The starting design is an antibody Fv that sits against a helix and neighbouring strand of histidine kinase CKI1 from Arabidopsis thaliana.

Target sequence: RVLVVDDNFISRKVATGKLKKMGVSEVEQCDSGKEALRLVTEGLTQREEQGSVDKLPFDYIFMDCQMPEMDGYEATREIRKVEKSYGVRTPIIAVSGHDPGSEEARETIQAGMDAFLDKSLNQLANVIREIESK

Starting design: VH: QVQLVQSGAEVKKPGASVKVSCKASGYTFTSYYMHWVRQAPGQGLEWMGYINPSGGSTKYHQNFKDRVTMTRDTSISTAYMELSRLRSDDTAVYYCARELYTGDTYGAFDIWGQGTTVTVSS VL: DIVMSQSPSSLSASVGDRVTITCKSSQSVLYSSDNKNYLAWYQQKPGKSPKLLIYWASTRESGVPDRFSGSGSGTDFTLTISSLQPEDFATYYCQQYYDYPTFGQGTKLEIK

The predicted pose of the binder on its target:
């Protein structure tokens, strides 16, 4: 299961289509960092109640960096706080419309994101393979 | 044999609720987003929202956000749309529609239910 | 919401005629990242649900006759029926799916 987080409707749909083409059968979407946090939190709560605390609500999260109110970096930091209580860590991939500068790369690491992907999504398969090889 | 079959026509009073069902067959129900679109008599098409049947997540158009609930039951491949606090201007045909996936991208709506007529009158 | 405006609202034509219907969006529906126009055309007959004809502005859905063609880009789009058949008399809607879906008001095509 994959979560795509982007406030832009078309960007979410394009990312979903590419993930499905790669064989991802379950792709969820949301349009804000706050909704992403809610979905992860609720998923962890439900799995705890069912005794499945070692299973993540999502196998990957693709987090757009630039969103109104709660951006992708802030959302990731909040998700990491919630995950710490459950002893889990979801792979979170930063998505941005441009190559990361040194400041953006630093903020990605400091927020707790695991990889970076350009918004064109041309490297999507490569990024997933790199994460899975670890 | 891909089809969407909707529940039958409803007549309601103002202030009531209606729940329309949409049963999918001939494809993997959880693999395609389901949309709801309505059409008032003599009028055009109005998008109401969607549900992802896989996880049950939804998105509603702002005009319906306070009154609509979209759900599904994956065990019977059925989507539901419930509209509350009905008004006379909610009189319409309500359609479920599957979002096209061509193996490349998502798109328009390739399969539609037959429509469910909801009449709201005092 | 992206407003979709169709022209004309109605027209009369004879079997065998060539017909064009236009659709304009209030903003571009061309997504630069994949270079696709997120624009569809539907046919709806009285008492029936809509039927998808064209998506991505110019791609025919499976089973749609090749007399139906779509063209245009950005904000201006055209549906063309090259030689009308008796079964083509219907109402036609354009729809954008670049953002939350919106539809044109429809074009009613009637037999002359």
């Amino acid at each position: 299961r994959v979560l795509v987080v982007d406030d832009n409707f078309i960007s979410r749909k394009v990312a979903t289509g590419k993930l499905k083409k790669m064989g991802v059968s379950e792709v969820e979407q949301c349009d804000s960092g706050k909704e992403a946090l809610r979905l992860v939190t609720e998923g962890l709560t439900q799995r705890e109640e069912q005794g499945s605390v070692d299973k993540l609500p999502f196998d990957y999260i693709f987090m757009d960096c630039q969103m109104p109110e709660m951006d992708g970096y802030e959302a990731t930091r909040e998700i990491r706080k919630v995950e710490k209580s459950y002893g889990v860590r979801t792979p979170i991939i930063a998505v941005s419309g441009h190559d990361p500068g040194s400041e953006e790369a630093r903020e990605t690491i400091q927020a707790g994101m695991d990889a970076f992907l350009d918004k064109s999504l041309n490297q999507l398969a490569n990024v997933i393979r790199e994460i899975e090889s670890k | 044999q891909v089809q969407l079959v909707q529940s039958g026509a409803e007549v309601k009073k103002p202030g009531a609720s209606v729940k329309v069902s949409c049963k999918a067959s001939g494809y993997t129900f959880t693999s395609y987003y389901m949309h709801w679109v309505r059409q008032a008599p003599g009028q055009g098409l109005e998008w109401m929202g969607y549900i992802n049947p896989s996880g049950g997540s939804t998105k509603y158009h702002q005009n319906f956000k306070d009154r609509v609930t979209m759900t599904r039951d994956t065990s019977i491949s059925t989507a539901y749309m419930e509209l509350s606090r009905l008004r006379s201007d909610d009189t319409a045909v309500y359609y479920c529609a599957r979002e096209l996936y061509t193996g490349d991208t998502y798109g328009a709506f390739d399969i539609w239910g037959q429509g469910t007529t909801v009449t709201v009158s005092s | 919401d992206i407003v979709m405006s169709q022209s004309p609202s109605s027209l009369s034509a004879s079997v065998g005629d060539r017909v064009t219907i236009t659709c304009k969006s209030s903003q571009s529906v061309l997504y630069s990242s994949d270079n696709k126009n997120y624009l569809a055309w539907y046919q709806q007959k009285p008492g029936k649900s809509p039927k998808l004809l064209i998506y991505w502005a110019s791609t025919r859905e499976s089973g749609v006759p090749d007399r139906f063609s779509g063209s245009g880009s950005g904000t201006d789009f055209t549906l063309t029926i090259s030689s009308l058949q008796p079964e083509d008399f219907a109402t036609y809607y354009c729809q954008q799916y670049y953002d939350y879906p919106t539809f044109g008001q429809g074009t009613k095509l009637e037999i002359k």

Numbering is sequential along each chain; binder residues carry VH or VL, and unprefixed residues belong to the target. VL tyrosines cover the hydrophobic Phe9, Ile10 and Val14. Further along the helix, VH Glu99 pairs with Lys13, while VH Tyr101 and VH Tyr106 lie over Gly17 and Lys20. CDR-H2 hydrogen-bonds to Val27 and Glu28. All structures and effects described here are computational predictions assessed at the interface, not measurements.

## Step 1: VH S57R

In CDR-H2, VH Ser57 hydrogen-bonds to Glu28. Its replacement with arginine is predicted to be deleterious, and the parent stands. The arginine forms salt bridges with Glu28 and Glu35, but VH Glu99 loses its bridge to Lys13, suggesting that the local gain comes at a cost on the helix.

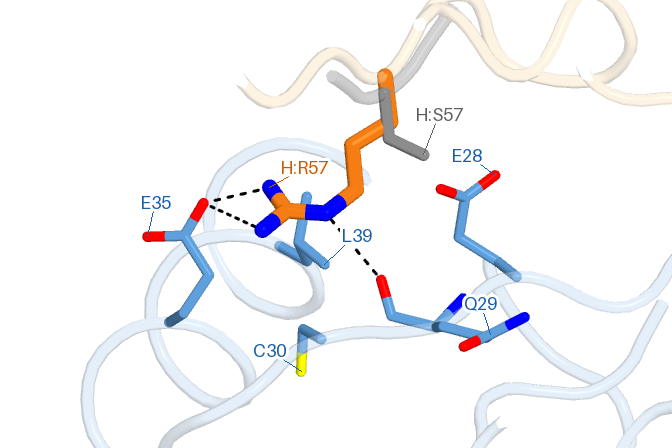
VH S57R beside Glu28, Gln29 and Glu35, with the old side chain gray, the new one orange and target residues blue. Here and below, any dashes link polar atoms that lie close in one sampled model; a bond that most other predictions lack is treated as absent in the text.

## Step 2: VH Y101W + G107S

VH Tyr101 rests on Gly17 and Lys20 and hydrogen-bonds to the backbone of Gly17 and Lys21; VH Gly107, also in CDR-H3, has no stable contact. Predicted affinity decreases, and the pair is dropped. Tryptophan retains only the packing on Gly17, and serine finds no partner. Losing the tyrosine hydroxyl is a plausible cause, although neither replacement is tested alone.

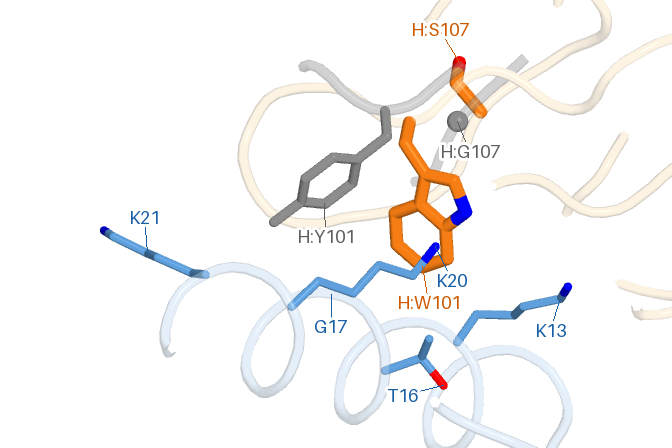
VH Y101W + G107S near Gly17, Lys20 and Lys21.

## Step 3: VL P101Y

VL Pro101, in CDR-L3, makes no lasting contact with the target. Tyrosine here is predicted to be beneficial, and this design becomes the parent. The new ring packs against Phe9, probably helping to bury that hydrophobic side chain alongside VL Tyr100.

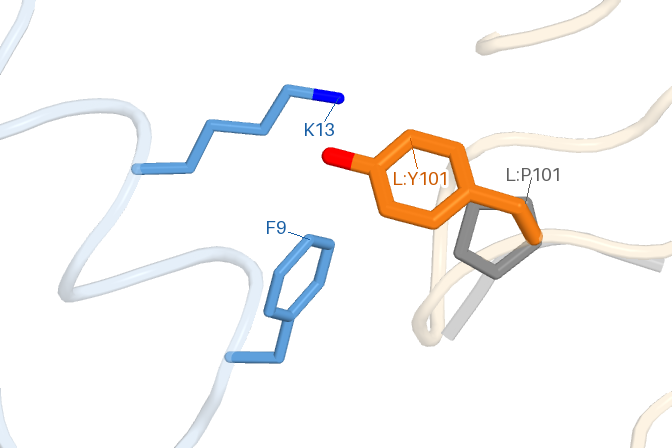
VL P101Y with Phe9 and Lys13.

## Step 4: VH S57R + T105Y

VH Ser57 bonds to Glu28, whereas VH Thr105 in CDR-H3 has no steady partner. The variant underperforms in silico and is set aside. Arginine pairs with Glu28 and Glu35 but approaches Arg38, and the new tyrosine engages nothing. Charge repulsion may contribute, as may the loss of hydrogen bonds from VH Tyr101 to the helix backbone.

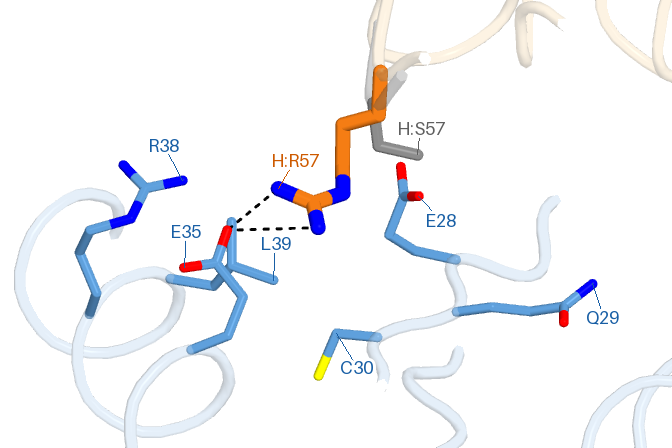
VH S57R among Glu28, Glu35 and Arg38.

## Step 5: VL Y31V

VL Tyr31 of CDR-L1 spans Ile10 and Val14. With valine, the design is expected to be a weaker binder, so tyrosine stays. The shorter side chain reaches Ile10 but not Val14, which suggests that this patch needs reach as well as hydrophobicity.

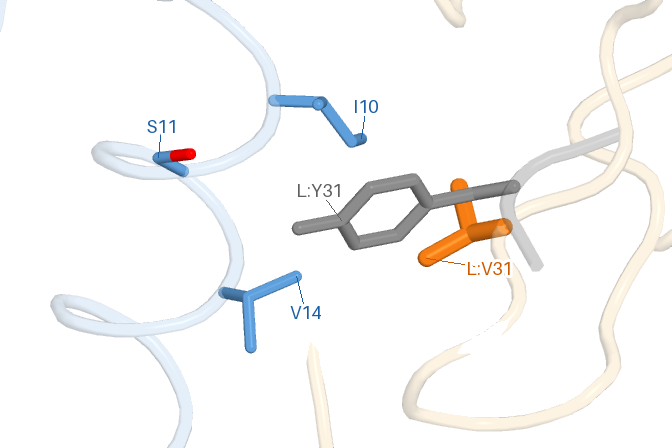
VL Y31V against Ile10, Ser11 and Val14.

## Step 6: VH T30K

VH Thr30 lies in CDR-H1 without a persistent target contact. Lysine is predicted to be neutral and is not adopted. It does form a salt bridge with Glu26, but such a peripheral pair may barely repay the cost of desolvating and ordering a flexible side chain.

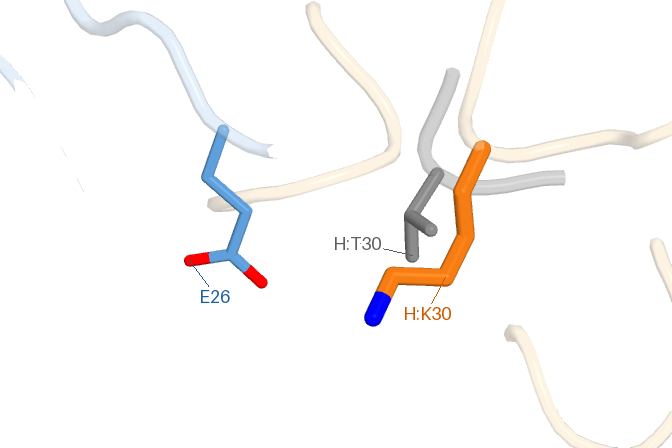
VH T30K next to Glu26.

## Step 7: VH D104E + T105Y + VL Y100W

VH Asp104 grazes Gly17, Lys18 and Lys21, VH Thr105 is unengaged, and VL Tyr100 packs against Phe9 while hydrogen-bonding to Arg12. Predicted affinity is essentially unchanged, as is the parent. Glutamate bridges to Lys21 and the new tyrosine meets Lys13 and Gly17, while tryptophan keeps Phe9 but gives up Arg12. Gains and losses may cancel.

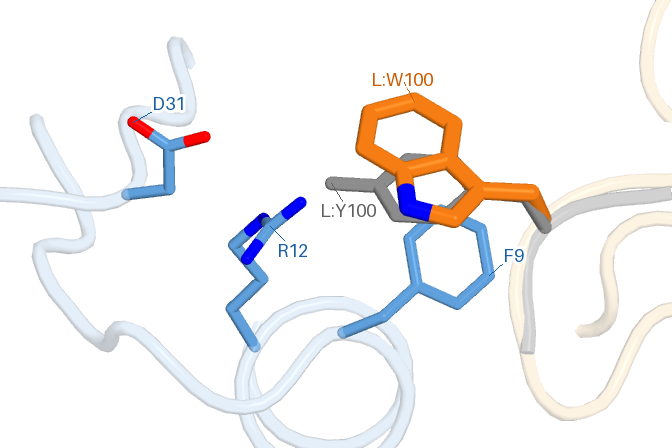
VL Y100W with Phe9 and Arg12.

## Step 8: VH S31D + D104E + VL Y97W

VH Ser31 and VL Tyr97 bond through their backbones to Lys20 and Lys13, respectively, and VH Asp104 skims the helix near Lys21. The predicted effect is slightly positive, and all three replacements are carried forward.

Aspartate preserves the Lys20 bond, glutamate forms a salt bridge with Lys21, and tryptophan only brushes Phe9 and Ile10. Glutamate's extra reach may help, offset by CDR-H2 losing its hydrogen bonds to Val27 and Glu28, but the contributions cannot be separated.

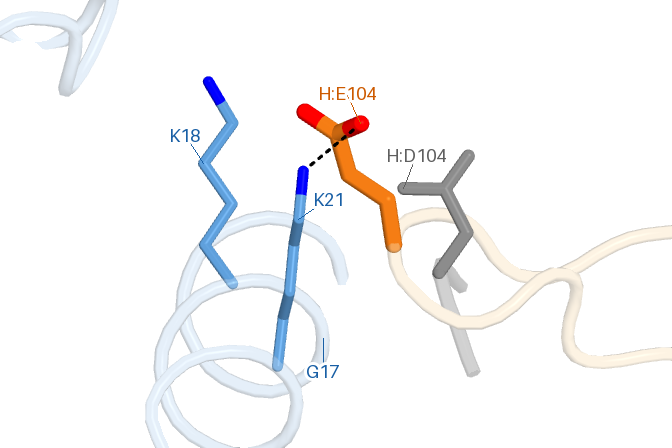
VH D104E near Gly17, Lys18 and Lys21.

## Step 9: VH Y106N + VL Y100M + Y101M

VH Tyr106 lies on Lys13 and Gly17. VL Tyr100 and VL Tyr101 both contact Phe9 and hydrogen-bond to Arg12 and Lys13, respectively. Predicted affinity decreases sharply, and the parent is retained. The complex can no longer be modelled reliably, so new contacts cannot be assigned. These rings probably form a core of the interface together, though their individual shares are unknown.

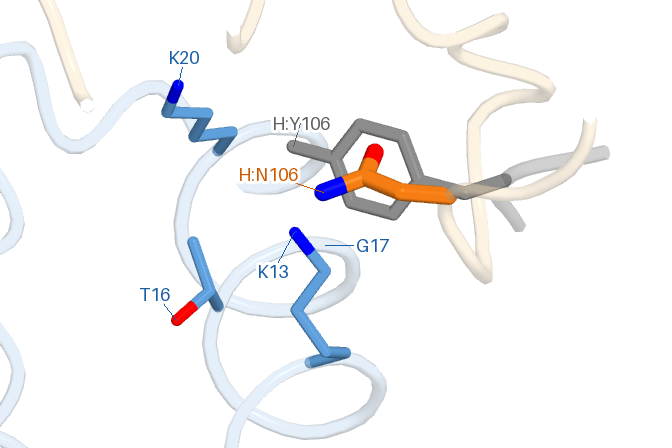
VH Y106N with Lys13, Thr16, Gly17 and Lys20.

## Step 10: VH Y50W + L100G + T105Y + G107T

VH Tyr50 in CDR-H2 makes only glancing contact with Phe9, and the three CDR-H3 residues have no stable partners. The combination outperforms the parent in silico and takes its place.

Tryptophan packs against Phe9, while the new tyrosine lies along Lys18 and hydrogen-bonds to it. VH Glu104 also gains a salt bridge and a backbone hydrogen bond with Lys18. The glycine and threonine remain unengaged but might reshape the loop, since VH Tyr105 does not engage Lys18 in steps 4 or 7.

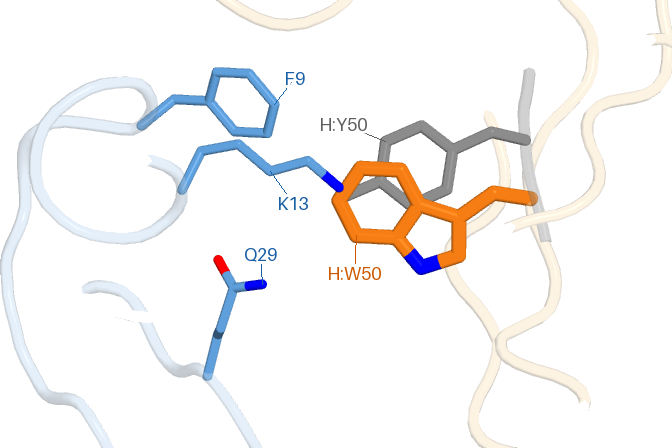
VH Y50W beside Phe9, Lys13 and Gln29.

## Step 11: VH W50Y + S57Y + T107V

VH Trp50 contacts Phe9, while VH Ser57 and VH Thr107 have no consistent contact in this parent. The predicted effect is probably negative, and the variant is not kept. VH Tyr57 lies against Glu28 and bonds to the Gln29 backbone, but VH Tyr50 does not hold Phe9 and CDR-H3 loses some contact with Lys18. These losses may outweigh the gains along the strand.

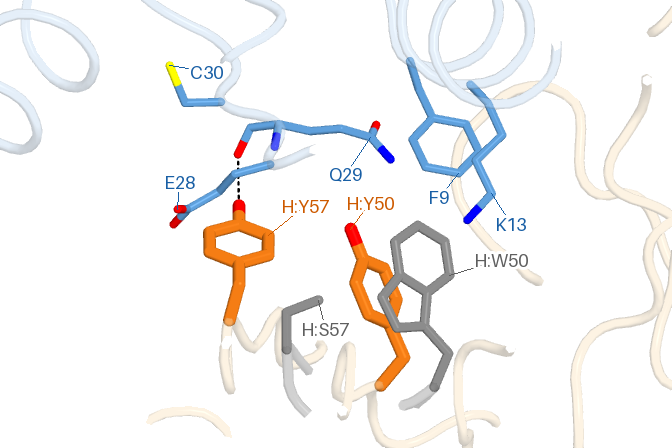
VH W50Y + S57Y with Phe9, Glu28 and Gln29.

## Step 12: VH W50Y + S57R + T107V + VL N35D

Of the residues replaced, including VL Asn35 in CDR-L1, only VH Trp50 steadily touches the target, at Phe9. Predicted affinity increases slightly, making this the new parent.

That Phe9 contact is lost, but arginine forms a salt bridge with Glu28, despite nearby Arg1. Unlike in steps 1 and 4, contacts elsewhere survive, which may explain the different outcome. The gain cannot be assigned to arginine alone.

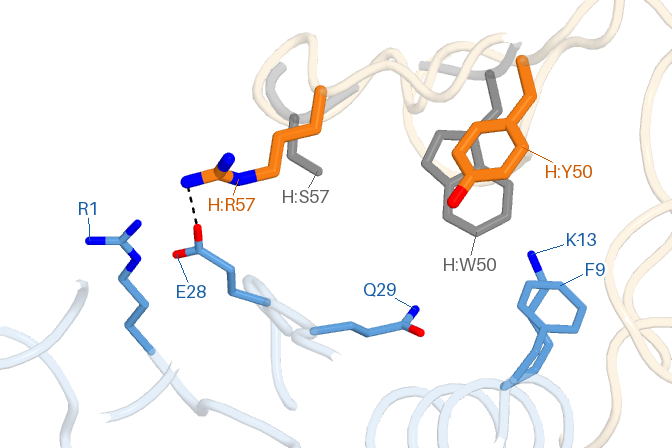
VH W50Y + S57R with Arg1, Phe9 and Glu28.

## Step 13: VL Y98I

VL Tyr98 in CDR-L3 rests against Ile10. The replacement is predicted to be neutral, and the parent keeps its tyrosine. Isoleucine also packs against Ile10, suggesting that a bulky aliphatic group serves this contact about as well as a ring.

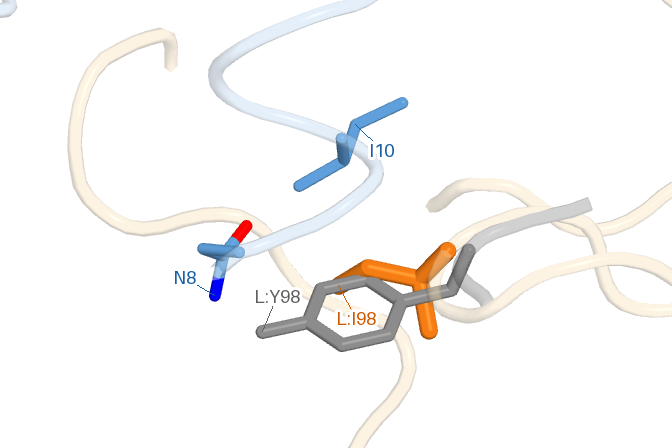
VL Y98I near Asn8 and Ile10.

## Step 14: VH R57S + K59S + VL D35N

VH Arg57 pairs with Glu28 close to Arg1; VH Lys59 and VL Asp35 have no regular partners. The variant matches the parent in silico and does not displace it. None of the new residues engages the target. The Glu28 bridge thus appears dispensable, perhaps because removing it also relieves repulsion from Arg1.

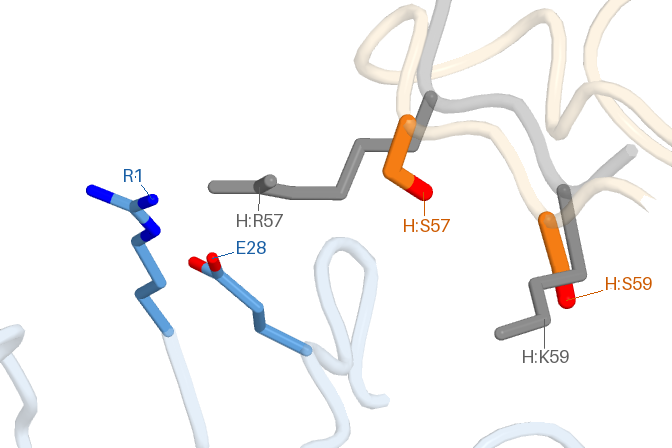
VH R57S + K59S with Arg1 and Glu28.

## Step 15: VL D35N + Y100W

VL Asp35 is unengaged, whereas VL Tyr100 touches Phe9 and bonds to Arg12. The predicted effect is negligible, leaving the parent in place. As in step 7, tryptophan keeps Phe9 without the Arg12 bond, so aromatic packing seems the more important role here. VH Arg57 also trades its Glu28 bridge for a bond to the Val27 backbone.

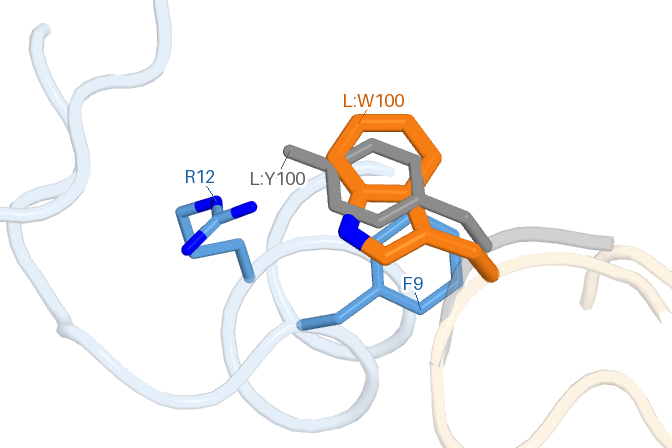
VL Y100W beside Phe9 and Arg12.

## Step 16: VH D31E + VL D35N

VH Asp31 hydrogen-bonds to Lys20 through its backbone, and VL Asp35 has no firm contact. Predicted affinity holds about level, and the pair is not adopted. Glutamate maintains the bond, as expected of a main-chain interaction, and asparagine remains unengaged. A new bridge from VH Arg57 to Glu35 brings no evident benefit.

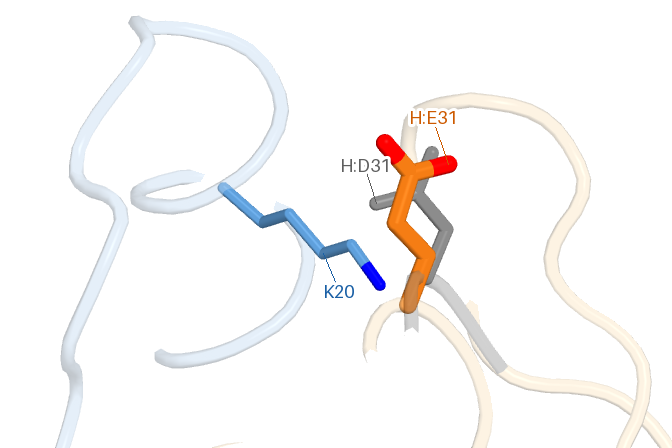
VH D31E next to Lys20.

## Step 17: VH D31Y + G103Q + VL Y98V

VH Asp31 bonds to Lys20, VH Gly103 lightly touches Lys21, and VL Tyr98 covers Ile10. The variant is expected to be a slightly weaker binder and is discarded. These contacts persist, with tyrosine adding packing against Lys20. However, VH Glu104 loses its Lys21 bridge and Lys18 backbone bond, and VH Tyr105 no longer packs against Lys18. A disturbed CDR-H3 is a likely cause, though no single replacement can be blamed.

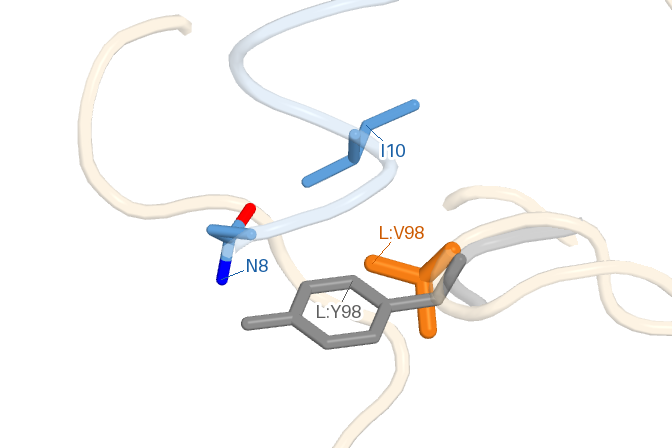
VL Y98V near Asn8 and Ile10.

## The resulting design

The best design overall comes from step 12: VH: QVQLVQSGAEVKKPGASVKVSCKASGYTFTDYYMHWVRQAPGQGLEWMGYINPSGGRTKYHQNFKDRVTMTRDTSISTAYMELSRLRSDDTAVYYCAREGYTGEYYVAFDIWGQGTTVTVSS VL: DIVMSQSPSSLSASVGDRVTITCKSSQSVLYSSDDKNYLAWYQQKPGKSPKLLIYWASTRESGVPDRFSGSGSGTDFTLTISSLQPEDFATYYCQQWYDYYTFGQGTKLEIK

It carries VH S31D + S57R + L100G + D104E + T105Y + G107V and VL N35D + Y97W + P101Y. It far outperforms the starting design in silico, and its interface is predicted with confidence.

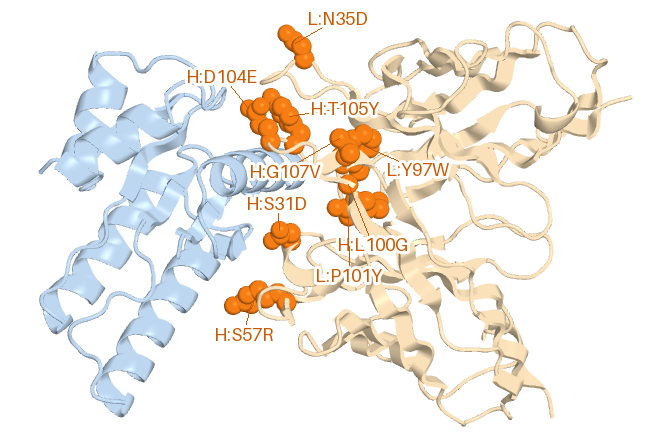
The final complex, with the target pale blue, the binder pale orange and side chains that differ from the start as orange spheres.

## What the predictions favor

The predictions favor broad aromatic coverage of the helix. Phe9 suits rings at VL positions 100 and 101, with tryptophan tolerated at the former. Ile10 and Val14 favor the reach of VL Tyr31, supported at Ile10 by VL Tyr38 and by tyrosine or isoleucine at VL position 98. VH Tyr101 and VH Tyr106 cover Gly17, where the absence of a side chain lets rings approach closely.

The helix lysines are best met by acidic and hydrogen-bonding groups: VH Glu99 at Lys13, VH Glu104 at Lys18 and Lys21, and VH Tyr105 at Lys18. The latter two binder residues appear in improved designs only alongside other replacements.

Salt bridges to the acidic edge at Glu26, Glu28 and Glu35 offer little dependable predicted gain. The changes to avoid are shortening VL Tyr31, stripping the central tyrosines together, and adding peripheral contacts at the expense of those between CDR-H3 and the helix.